# Shaping a minibinder against a Bacteroidota DUF4919 protein

The target is a DUF4919 domain-containing protein from Bacteroidota, and the sequence used here may be just one domain of it.

Target sequence: MIILEDYPFSIEQVFFTAIAYKEMDELEKSLVFFNKYYMLIETILSSGDGLSPETAMVVLNTSDEYSVINAIGFQAEMQSLTRINGKNYDIIKLFENDYNIEELYFDIDLFFGKWK

The binder has 70 residues and starts as: LRERFIPFRLRPYAWLAEDADEKVAKELLQNVRDLKEEAEANFPGYDVSDIEELIEALEEKIAAFEAANN

This is the structural model for those sequences.
């Protein structure tokens, strides 16, 4: 499994690379990529708690939103794009969960409007 | 919310530990000890028993490797 032309910012690709190395019995390389995966997820989690637009988690692409949600054990139900005070957010509605969190806010300004 | 990621961080360390040689086991031990410190520092009262179990397993594995080298 190879990280292609998208530089190693895709959390999903880093995770699958770590798994591939473990399956090849390349444990040291696998550990390096698992630690990179942890760093990427933790960076997003540290950027905000996602419970309000003011504390939204900052992401670099849409797939990272889902990677974070899955990494903390939630299930995404629906995604919507919302503009609040001139800034763009992805709001991910969650299925029922033990934290009673109905939705998480992701700040998408770093990549929104730069799709080309 | 962040504390929910700790079990997901621990699982791959445990998976790698199953097949680790001495070098990788020592690297894993340090990573898992750092995880324990991080959990305790950031989430007071977090139950670290699963983390401690993996630390003990890695310490036992390393001791066996060192005994075999003598």
């Amino acid at each position: 499994m190879i990280i292609l032309e998208d530089y190693p910012f895709s959390i999903e690709q880093v995770f699958f690379t770590a798994i591939a190395y473990k399956e090849m019995d390349e444990l040291e390389k696998s550990l390096v990529f698992f630690n990179k995966y942890y760093m990427l997820i933790e960076t997003i989690l540290s950027s905000g708690d996602g419970l309000s637009p003011e504390t939204a988690m900052v992401v670099l692409n849409t797939s990272d939103e889902y990677s974070v949600i899955n990494a903390i054990g939630f299930q995404a139900e629906m995604q919507s794009l919302t503009r609040i005070n001139g800034k763009n957010y992805d709001i991910i509605k969650l299925f029922e969960n033990d934290y009673n969190i109905e939705e998480l806010y992701f700040d998408i300004d770093l990549f929104f409007g730069k799709w080309k | 919310l962040r504390e929910r990621f700790i079990p997901f961080r621990l699982r791959p360390y445990a998976w790698l530990a199953e097949d680790a040689d001495e070098k990788v086991a020592k690297e894993l031990l340090q990573n898992v000890r750092d995880l324990k410190e991080e959990a305790e520092a950031n989430f007071p009262g977090y139950d670290v028993s699963d983390i401690e179990e993996l630390i003990e397993a890695l310490e036992e594995k390393i001791a066996a490797f060192e005994a075999a080298n003598n």

The site is mostly helical. The target's Leu31, Phe34, Tyr37, Tyr38, Ile41, Leu45, Ala71 and Ile72 offer hydrophobic surface, with Lys22, Glu28, Asn35 and Glu42 alongside and Phe74, Tyr99 and Ile101 in nearby loops. The binder meets it with two helices and an N-terminal loop. Every structure and effect described here is a model's prediction, plausible but untested by experiment.

All mutations are in the binder. Each design is made from the running best and compared with it.

## The second helix and the N-terminus

What happens if we change glutamate 27 to valine and glutamate 38 to glutamine? Both sit in the second helix near like charges, the first against the target's Glu28 and the second close to its Glu42. Predicted binding is about the same, so the starting design stays. Val27 packs on the target's Leu31, and Gln38 makes no lasting contact. The two repulsions probably cost little, perhaps because water screens them.

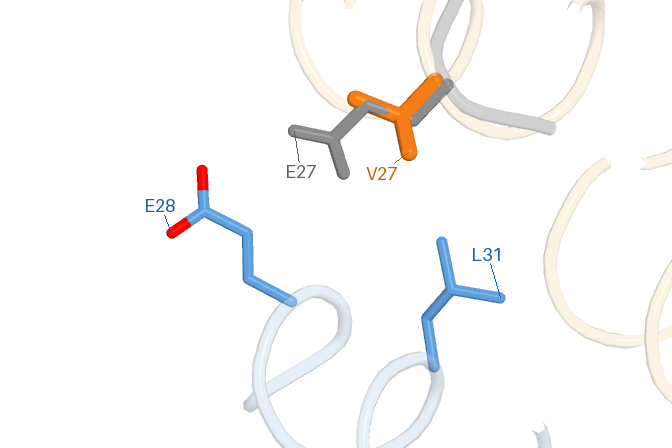
Glutamate 27 to valine, with the old side chain in gray, the new one in orange and the target's Glu28 and Leu31 in blue. Here and below, any dashes link polar atoms that lie close in one sampled model; the discussion ignores those that don't recur across predictions.

How about leucine 1 to histidine with proline 12 to glutamine? The leucine, in the N-terminal loop, lies on the target's Phe74 and Ile101, and the proline, in the first helix, on its Phe34 and Tyr38. This design is predicted to bind more tightly and becomes the running best. His1 keeps the old partners, adds the target's Tyr99 and Asp49, and hydrogen-bonds to the Asp49 backbone. Gln12 packs as proline did, while restoring a backbone NH that may steady the helix. Either mutation could account for the gain.

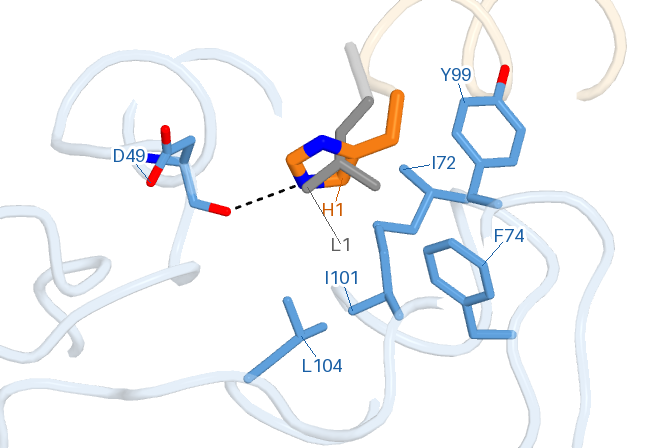
Leucine 1 to histidine, among target residues including Asp49, Phe74, Tyr99 and Ile101.

## The first helix and the hydrophobic surface

What follows from changing phenylalanine 5 to methionine and asparagine 31 to leucine? The ring, in the first helix, touches the target's Tyr37, Tyr38, Ile41, Glu42, Leu45 and Ala71, while the asparagine, in the second, hydrogen-bonds to its Asn35. The pair is predicted to bind much more weakly. Met5 no longer reaches Tyr37 or Ala71, and the new leucine packs on the target's Leu31 but cannot make the hydrogen bond. Both losses may matter.

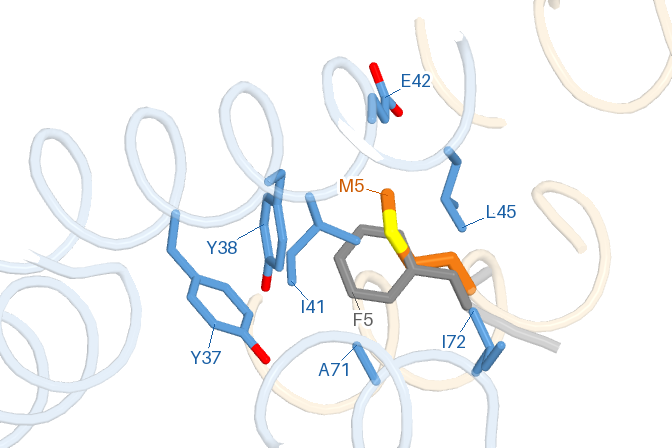
Phenylalanine 5 to methionine, with the target's Tyr37, Tyr38, Ile41, Leu45 and Ala71 among the residues drawn.

Suppose we change histidine 1 to isoleucine and arginine 9 to glutamate? The histidine holds the target's Asp49 backbone and nearby loop residues; the arginine, in the first helix, packs on its Tyr38 and forms a salt bridge with its Glu42. The model predicts much weaker binding. Ile1 touches only Ile72 and Tyr99, and Glu9 puts a negative charge beside Glu42. Turning attraction into repulsion is a likely cause, though the isoleucine may contribute.

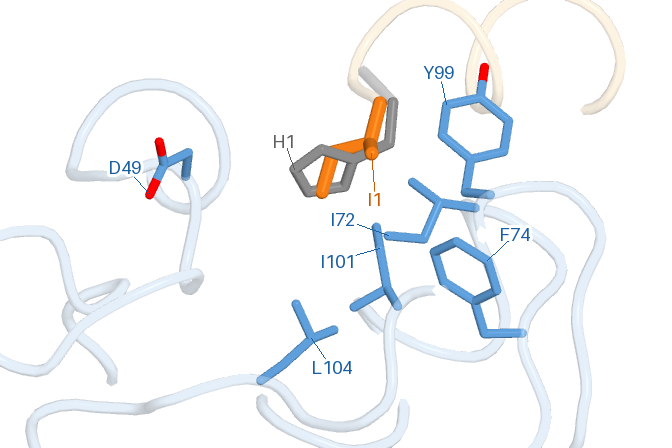
Histidine 1 to isoleucine, near the target's Asp49, Ile72, Phe74 and Tyr99.

Further along the first helix, what do phenylalanine 8 to methionine and leucine 16 to histidine do? The phenylalanine rests on the target's Phe15, Tyr37 and Ala71, and the leucine on its Lys22, Leu31 and Phe34. The design is predicted to bind more weakly. Met8 retains only Ala71, while His16 keeps the leucine's partners and adds a hydrogen bond to the target's Ser30. That bond may not repay the lost aromatic packing or the cost of a polar ring among greasy neighbors.

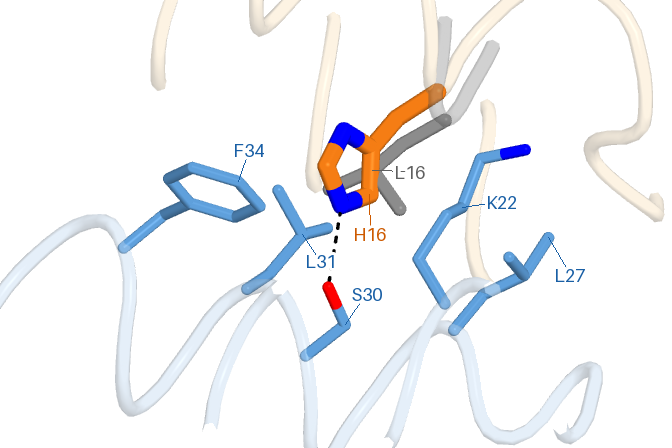
Leucine 16 to histidine, beside the target's Lys22, Ser30, Leu31 and Phe34.

And if we change phenylalanine 5 to leucine and leucine 16 to glutamate? The first lies in the patch around the target's Ile41, the second against its Lys22, Leu31 and Phe34. Much weaker binding is predicted. Leu5 keeps all the ring's partners except Tyr37. Glu16 hydrogen-bonds to the target's Ser30 but loses Lys22 and Leu31. Stripping water from a carboxylate is expensive, which makes position 16 the likelier culprit.

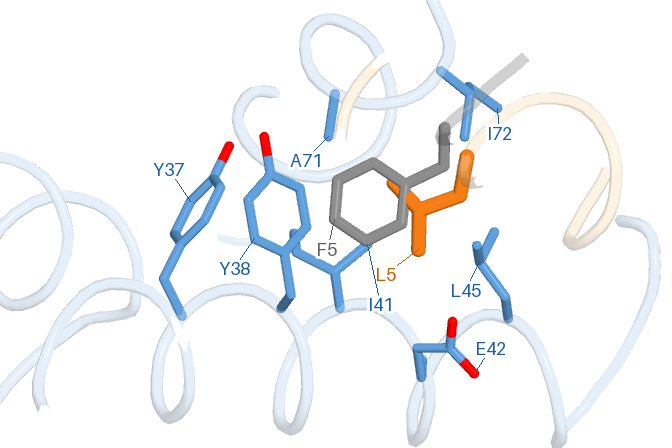
Phenylalanine 5 to leucine, with the target's Tyr37, Tyr38, Ile41, Leu45 and Ala71 nearby.

What does phenylalanine 5 to methionine do alone, in place of the ring that spans the target's Tyr37, Ile41 and Ala71? It is predicted to bind more weakly. Met5 again misses Tyr37 and Ala71, and its flexible chain may settle poorly here. The drop is smaller than when asparagine 31 to leucine accompanied it, suggesting that mutation carried a cost of its own.

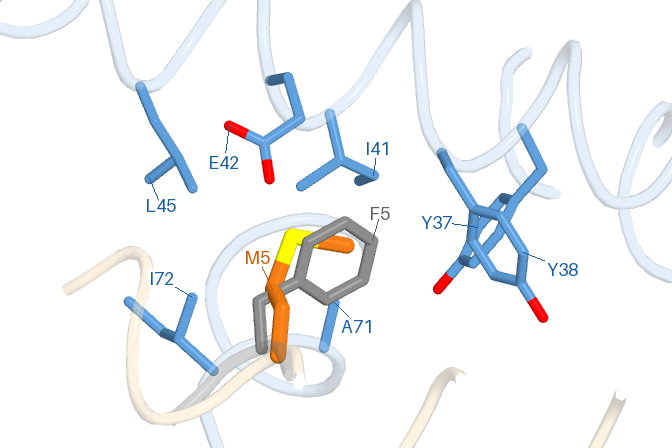
Phenylalanine 5 to methionine, shown with target residues including Tyr37, Ile41 and Ala71.

## The polar edges

What comes of arginine 2 to aspartate with glutamate 27 to glutamine? The arginine, in the N-terminal loop, forms a salt bridge with the target's Glu42 and packs on its Leu45; the glutamate sits against its Glu28. The result is predicted to bind more tightly, and both mutations join the running best. Asp2 gives up the bridge and touches Leu45 and Ile72, while Gln27 replaces repulsion with a hydrogen bond to Glu28. That bond may help, as may an aspartate's favorable interaction with the start of a helix. The binder's His1 loses the target's Asp49 and Phe74, so those contacts appear dispensable.

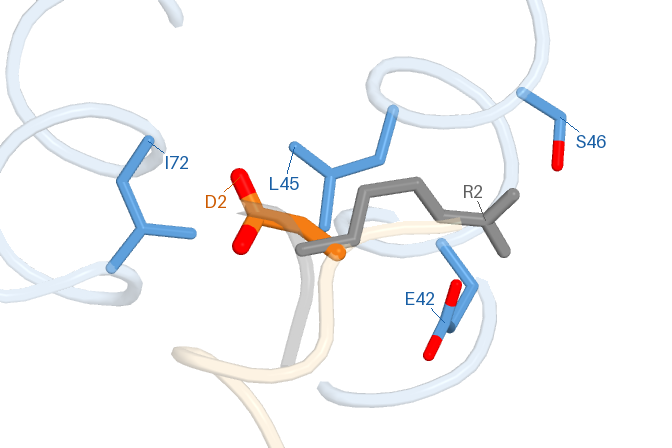
Arginine 2 to aspartate, near the target's Glu42, Leu45, Ser46 and Ile72.

Where do tyrosine 13 to glutamate and alanine 20 to methionine take us? The tyrosine, in the first helix, packs on the target's Leu31 and hydrogen-bonds to its Asn35. The alanine, between the helices, only grazes its Leu27. This design is predicted to bind much more weakly, and the model cannot place it reliably, so there are no new contacts to read. Replacing a ring with a charge may be responsible, or the methionine may crowd the loop.

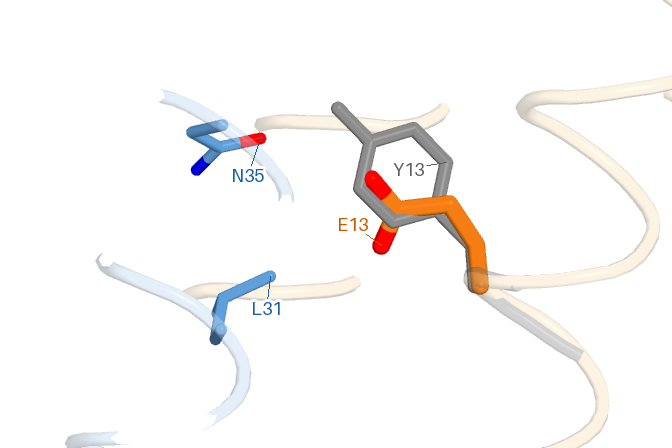
Tyrosine 13 to glutamate, laid onto the earlier design's pose beside the target's Leu31 and Asn35.

What about asparagine 31 to glutamate, where the binder hydrogen-bonds to the target's Asn35? Predicted binding is essentially unchanged, and the running best stands. Glu31 keeps that bond and also packs on the target's Leu31. A carboxylate can accept a hydrogen bond as an amide does, which probably makes it an even trade.

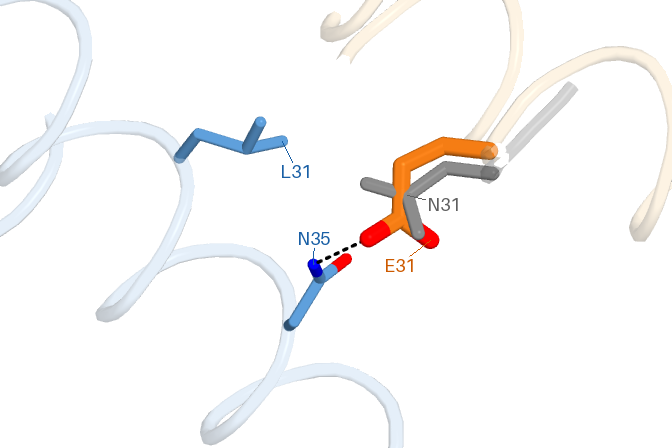
Asparagine 31 to glutamate, with the target's Leu31 and Asn35.

Does aspartate 19 to glutamate make a difference, given the aspartate's salt bridge from the first helix to the target's Lys22? The design is predicted to bind about as tightly as before and is not kept. Glu19 preserves the bridge but comes near the target's Asp25, so any benefit of its longer reach may be offset by repulsion.

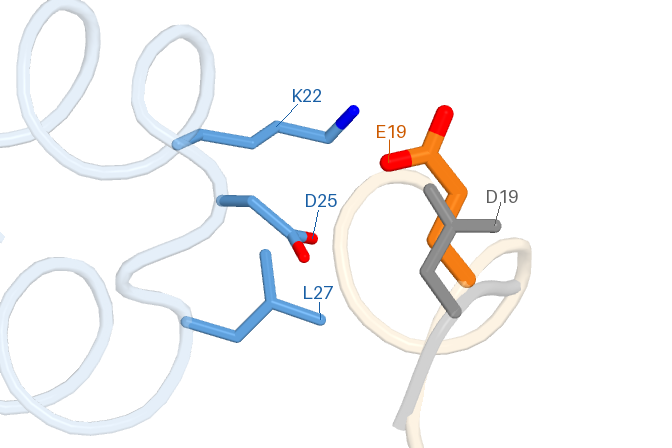
Aspartate 19 to glutamate, near the target's Lys22, Asp25 and Leu27.

What if we change glutamine 27 to asparagine, shortening the side chain that hydrogen-bonds to the target's Glu28? Again the prediction scarcely moves, and glutamine stays. Asn27 only brushes the target's Glu28 and Leu31. The hydrogen bond therefore seems to be worth little.

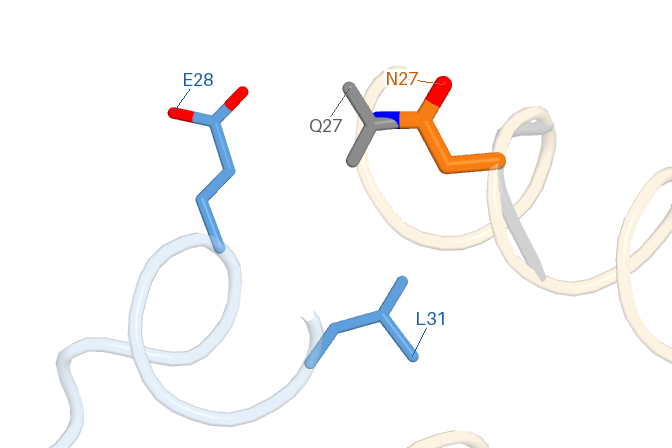
Glutamine 27 to asparagine, with the target's Glu28 and Leu31.

How does the binder respond to arginine 9 to glutamate with glutamate 38 to aspartate? Both old residues lie near the target's Glu42, the arginine as its salt-bridge partner and the glutamate as a like charge. The design is predicted to bind more weakly. Asp38 has no stable contact, and Glu9 still packs on the target's Tyr38 but repels Glu42. Both designs with Glu9 have fallen back, which points to the charge reversal.

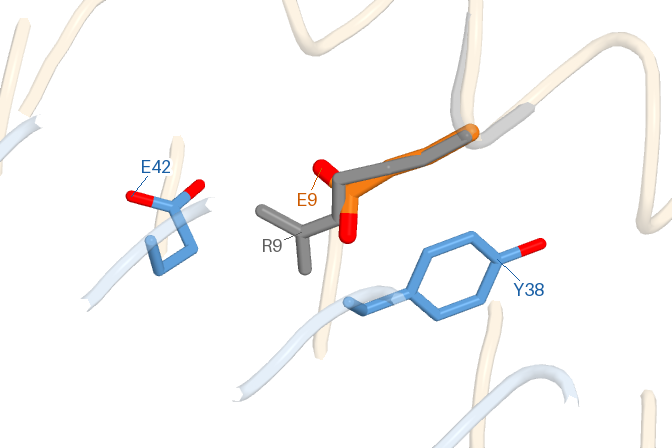
Arginine 9 to glutamate, beside the target's Tyr38 and Glu42.

## The target's loops and the patch around Glu42

What is the effect of histidine 1 to tryptophan with asparagine 31 to tyrosine? The histidine now just skims the target's Glu42, Leu45 and Ser46, while the asparagine bonds to its Asn35. The prediction is for much weaker binding. Trp1 packs on the target's Tyr99, and Tyr31 packs on its Leu31 and Asn35 while keeping the hydrogen bond. These contacts do not explain the loss, though either bulky ring might strain the fit.

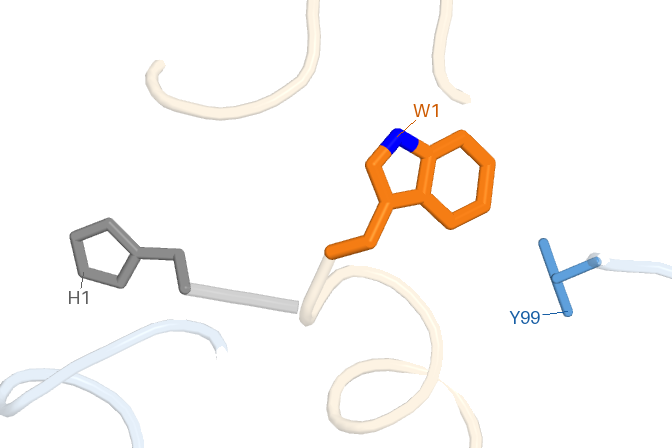
Histidine 1 to tryptophan beside the target's Tyr99, with the old binder laid onto the new pose.

And arginine 4 to phenylalanine? The arginine, early in the first helix, lies against the target's Ile72, Phe74 and Tyr99. This single mutation is predicted to bind much more weakly. Phe4 touches the same residues, so the contacts give no clear reason. Arginine may suit the spot because its charged tip can interact with aromatic rings and donate hydrogen bonds, as it did to the backbone of the target's Ile72 and Gly73 in the starting design.

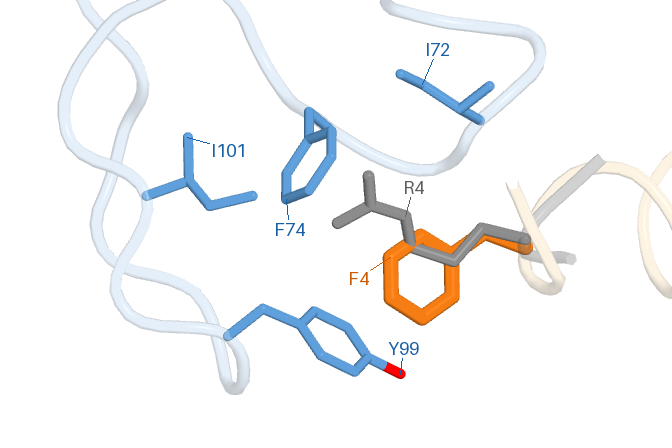
Arginine 4 to phenylalanine, among the target's Ile72, Phe74, Tyr99 and Ile101.

What do we get from arginine 9 to lysine and glutamine 27 to glutamate, at the salt bridge to the target's Glu42 and the hydrogen bond to its Glu28? Predicted binding holds level, and neither is carried forward. Lys9 keeps the bridge and the packing on the target's Tyr38, so either positive residue seems to serve. Glu27 brings back the repulsion with no evident penalty, hinting that Asp2 drove the earlier gain.

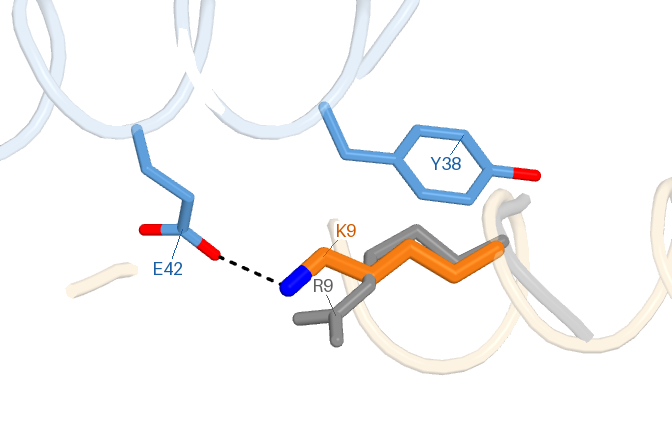
Arginine 9 to lysine, with the target's Tyr38 and Glu42.

What does phenylalanine 5 to leucine do by itself, where the ring covers the target's Tyr37, Tyr38, Ile41, Glu42, Leu45 and Ala71? It is predicted to bind more tightly and becomes the running best. Leu5 touches only Ile41, Glu42 and Ala71, so more contact is not the explanation. A compact, branched side chain may seat better than either the ring or methionine, which missed Ala71. This also implicates Glu16 in the earlier loss with Leu5, although the background has since changed.

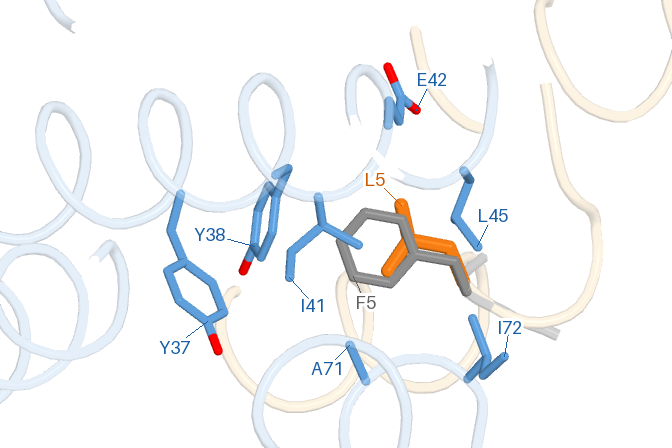
Phenylalanine 5 to leucine, with the target's Ile41, Glu42 and Ala71 among the surrounding residues.

What happens with arginine 9 to leucine and aspartate 19 to arginine, whose old side chains pair with the target's Glu42 and Lys22, respectively? The design is predicted to bind much more weakly, with no dependable placement on the target. Leucine cannot form a salt bridge, and Arg19 would face a like charge, so the binder probably loses both pairings at once.

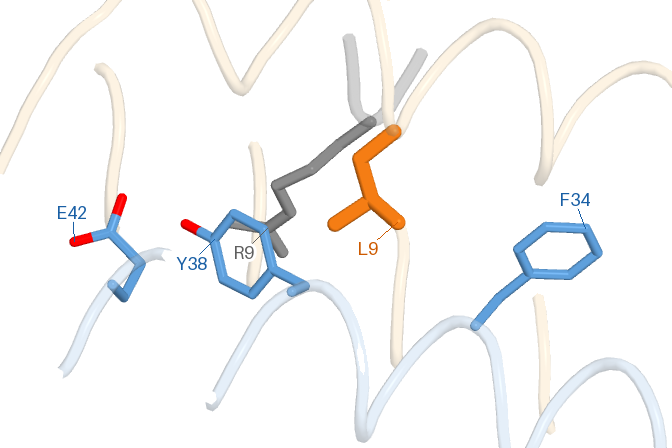
Arginine 9 to leucine, near the target's Phe34, Tyr38 and Glu42.

## The interface as a whole

The best design carries leucine 1 to histidine, arginine 2 to aspartate, phenylalanine 5 to leucine, proline 12 to glutamine and glutamate 27 to glutamine. It is predicted to bind much more tightly than the start, and the model is confident of its interface.

Final sequence: HDERLIPFRLRQYAWLAEDADEKVAKQLLQNVRDLKEEAEANFPGYDVSDIEELIEALEEKIAAFEAANN

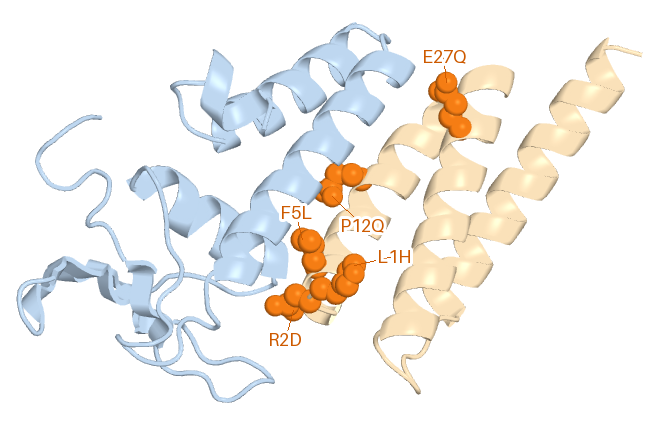
The whole final complex, with the target in pale blue, the binder in pale orange and the side chains that differ from the start as orange spheres.

The predictions favor a first helix that lays hydrophobic side chains along the target: Leu5 on Ile41 and Ala71, Phe8 on Phe15 and Tyr37, Tyr13 on Leu31, and Leu16 on Leu31 and Phe34. The binder's Trp15 also packs on the target's Ile19, Lys22 and Phe34, but was never varied.

Around this core, they favor arginine at binder position 4, a positive charge at 9 for the target's Glu42, an acid at 19 for its Lys22, and a modest-sized hydrogen-bonding residue at 31 for its Asn35. His1, Asp2 and Gln12 arrived in favorable pairs, while positions 27 and 38 seem tolerant.

The clearest things to avoid are phenylalanine at 4 and methionine at 5. On evidence from paired mutations, the predictions also disfavor giving up the positive charge at 9, placing an acid at 13 or 16, reversing the charge at 19, and adding large rings at 1 and 31 together.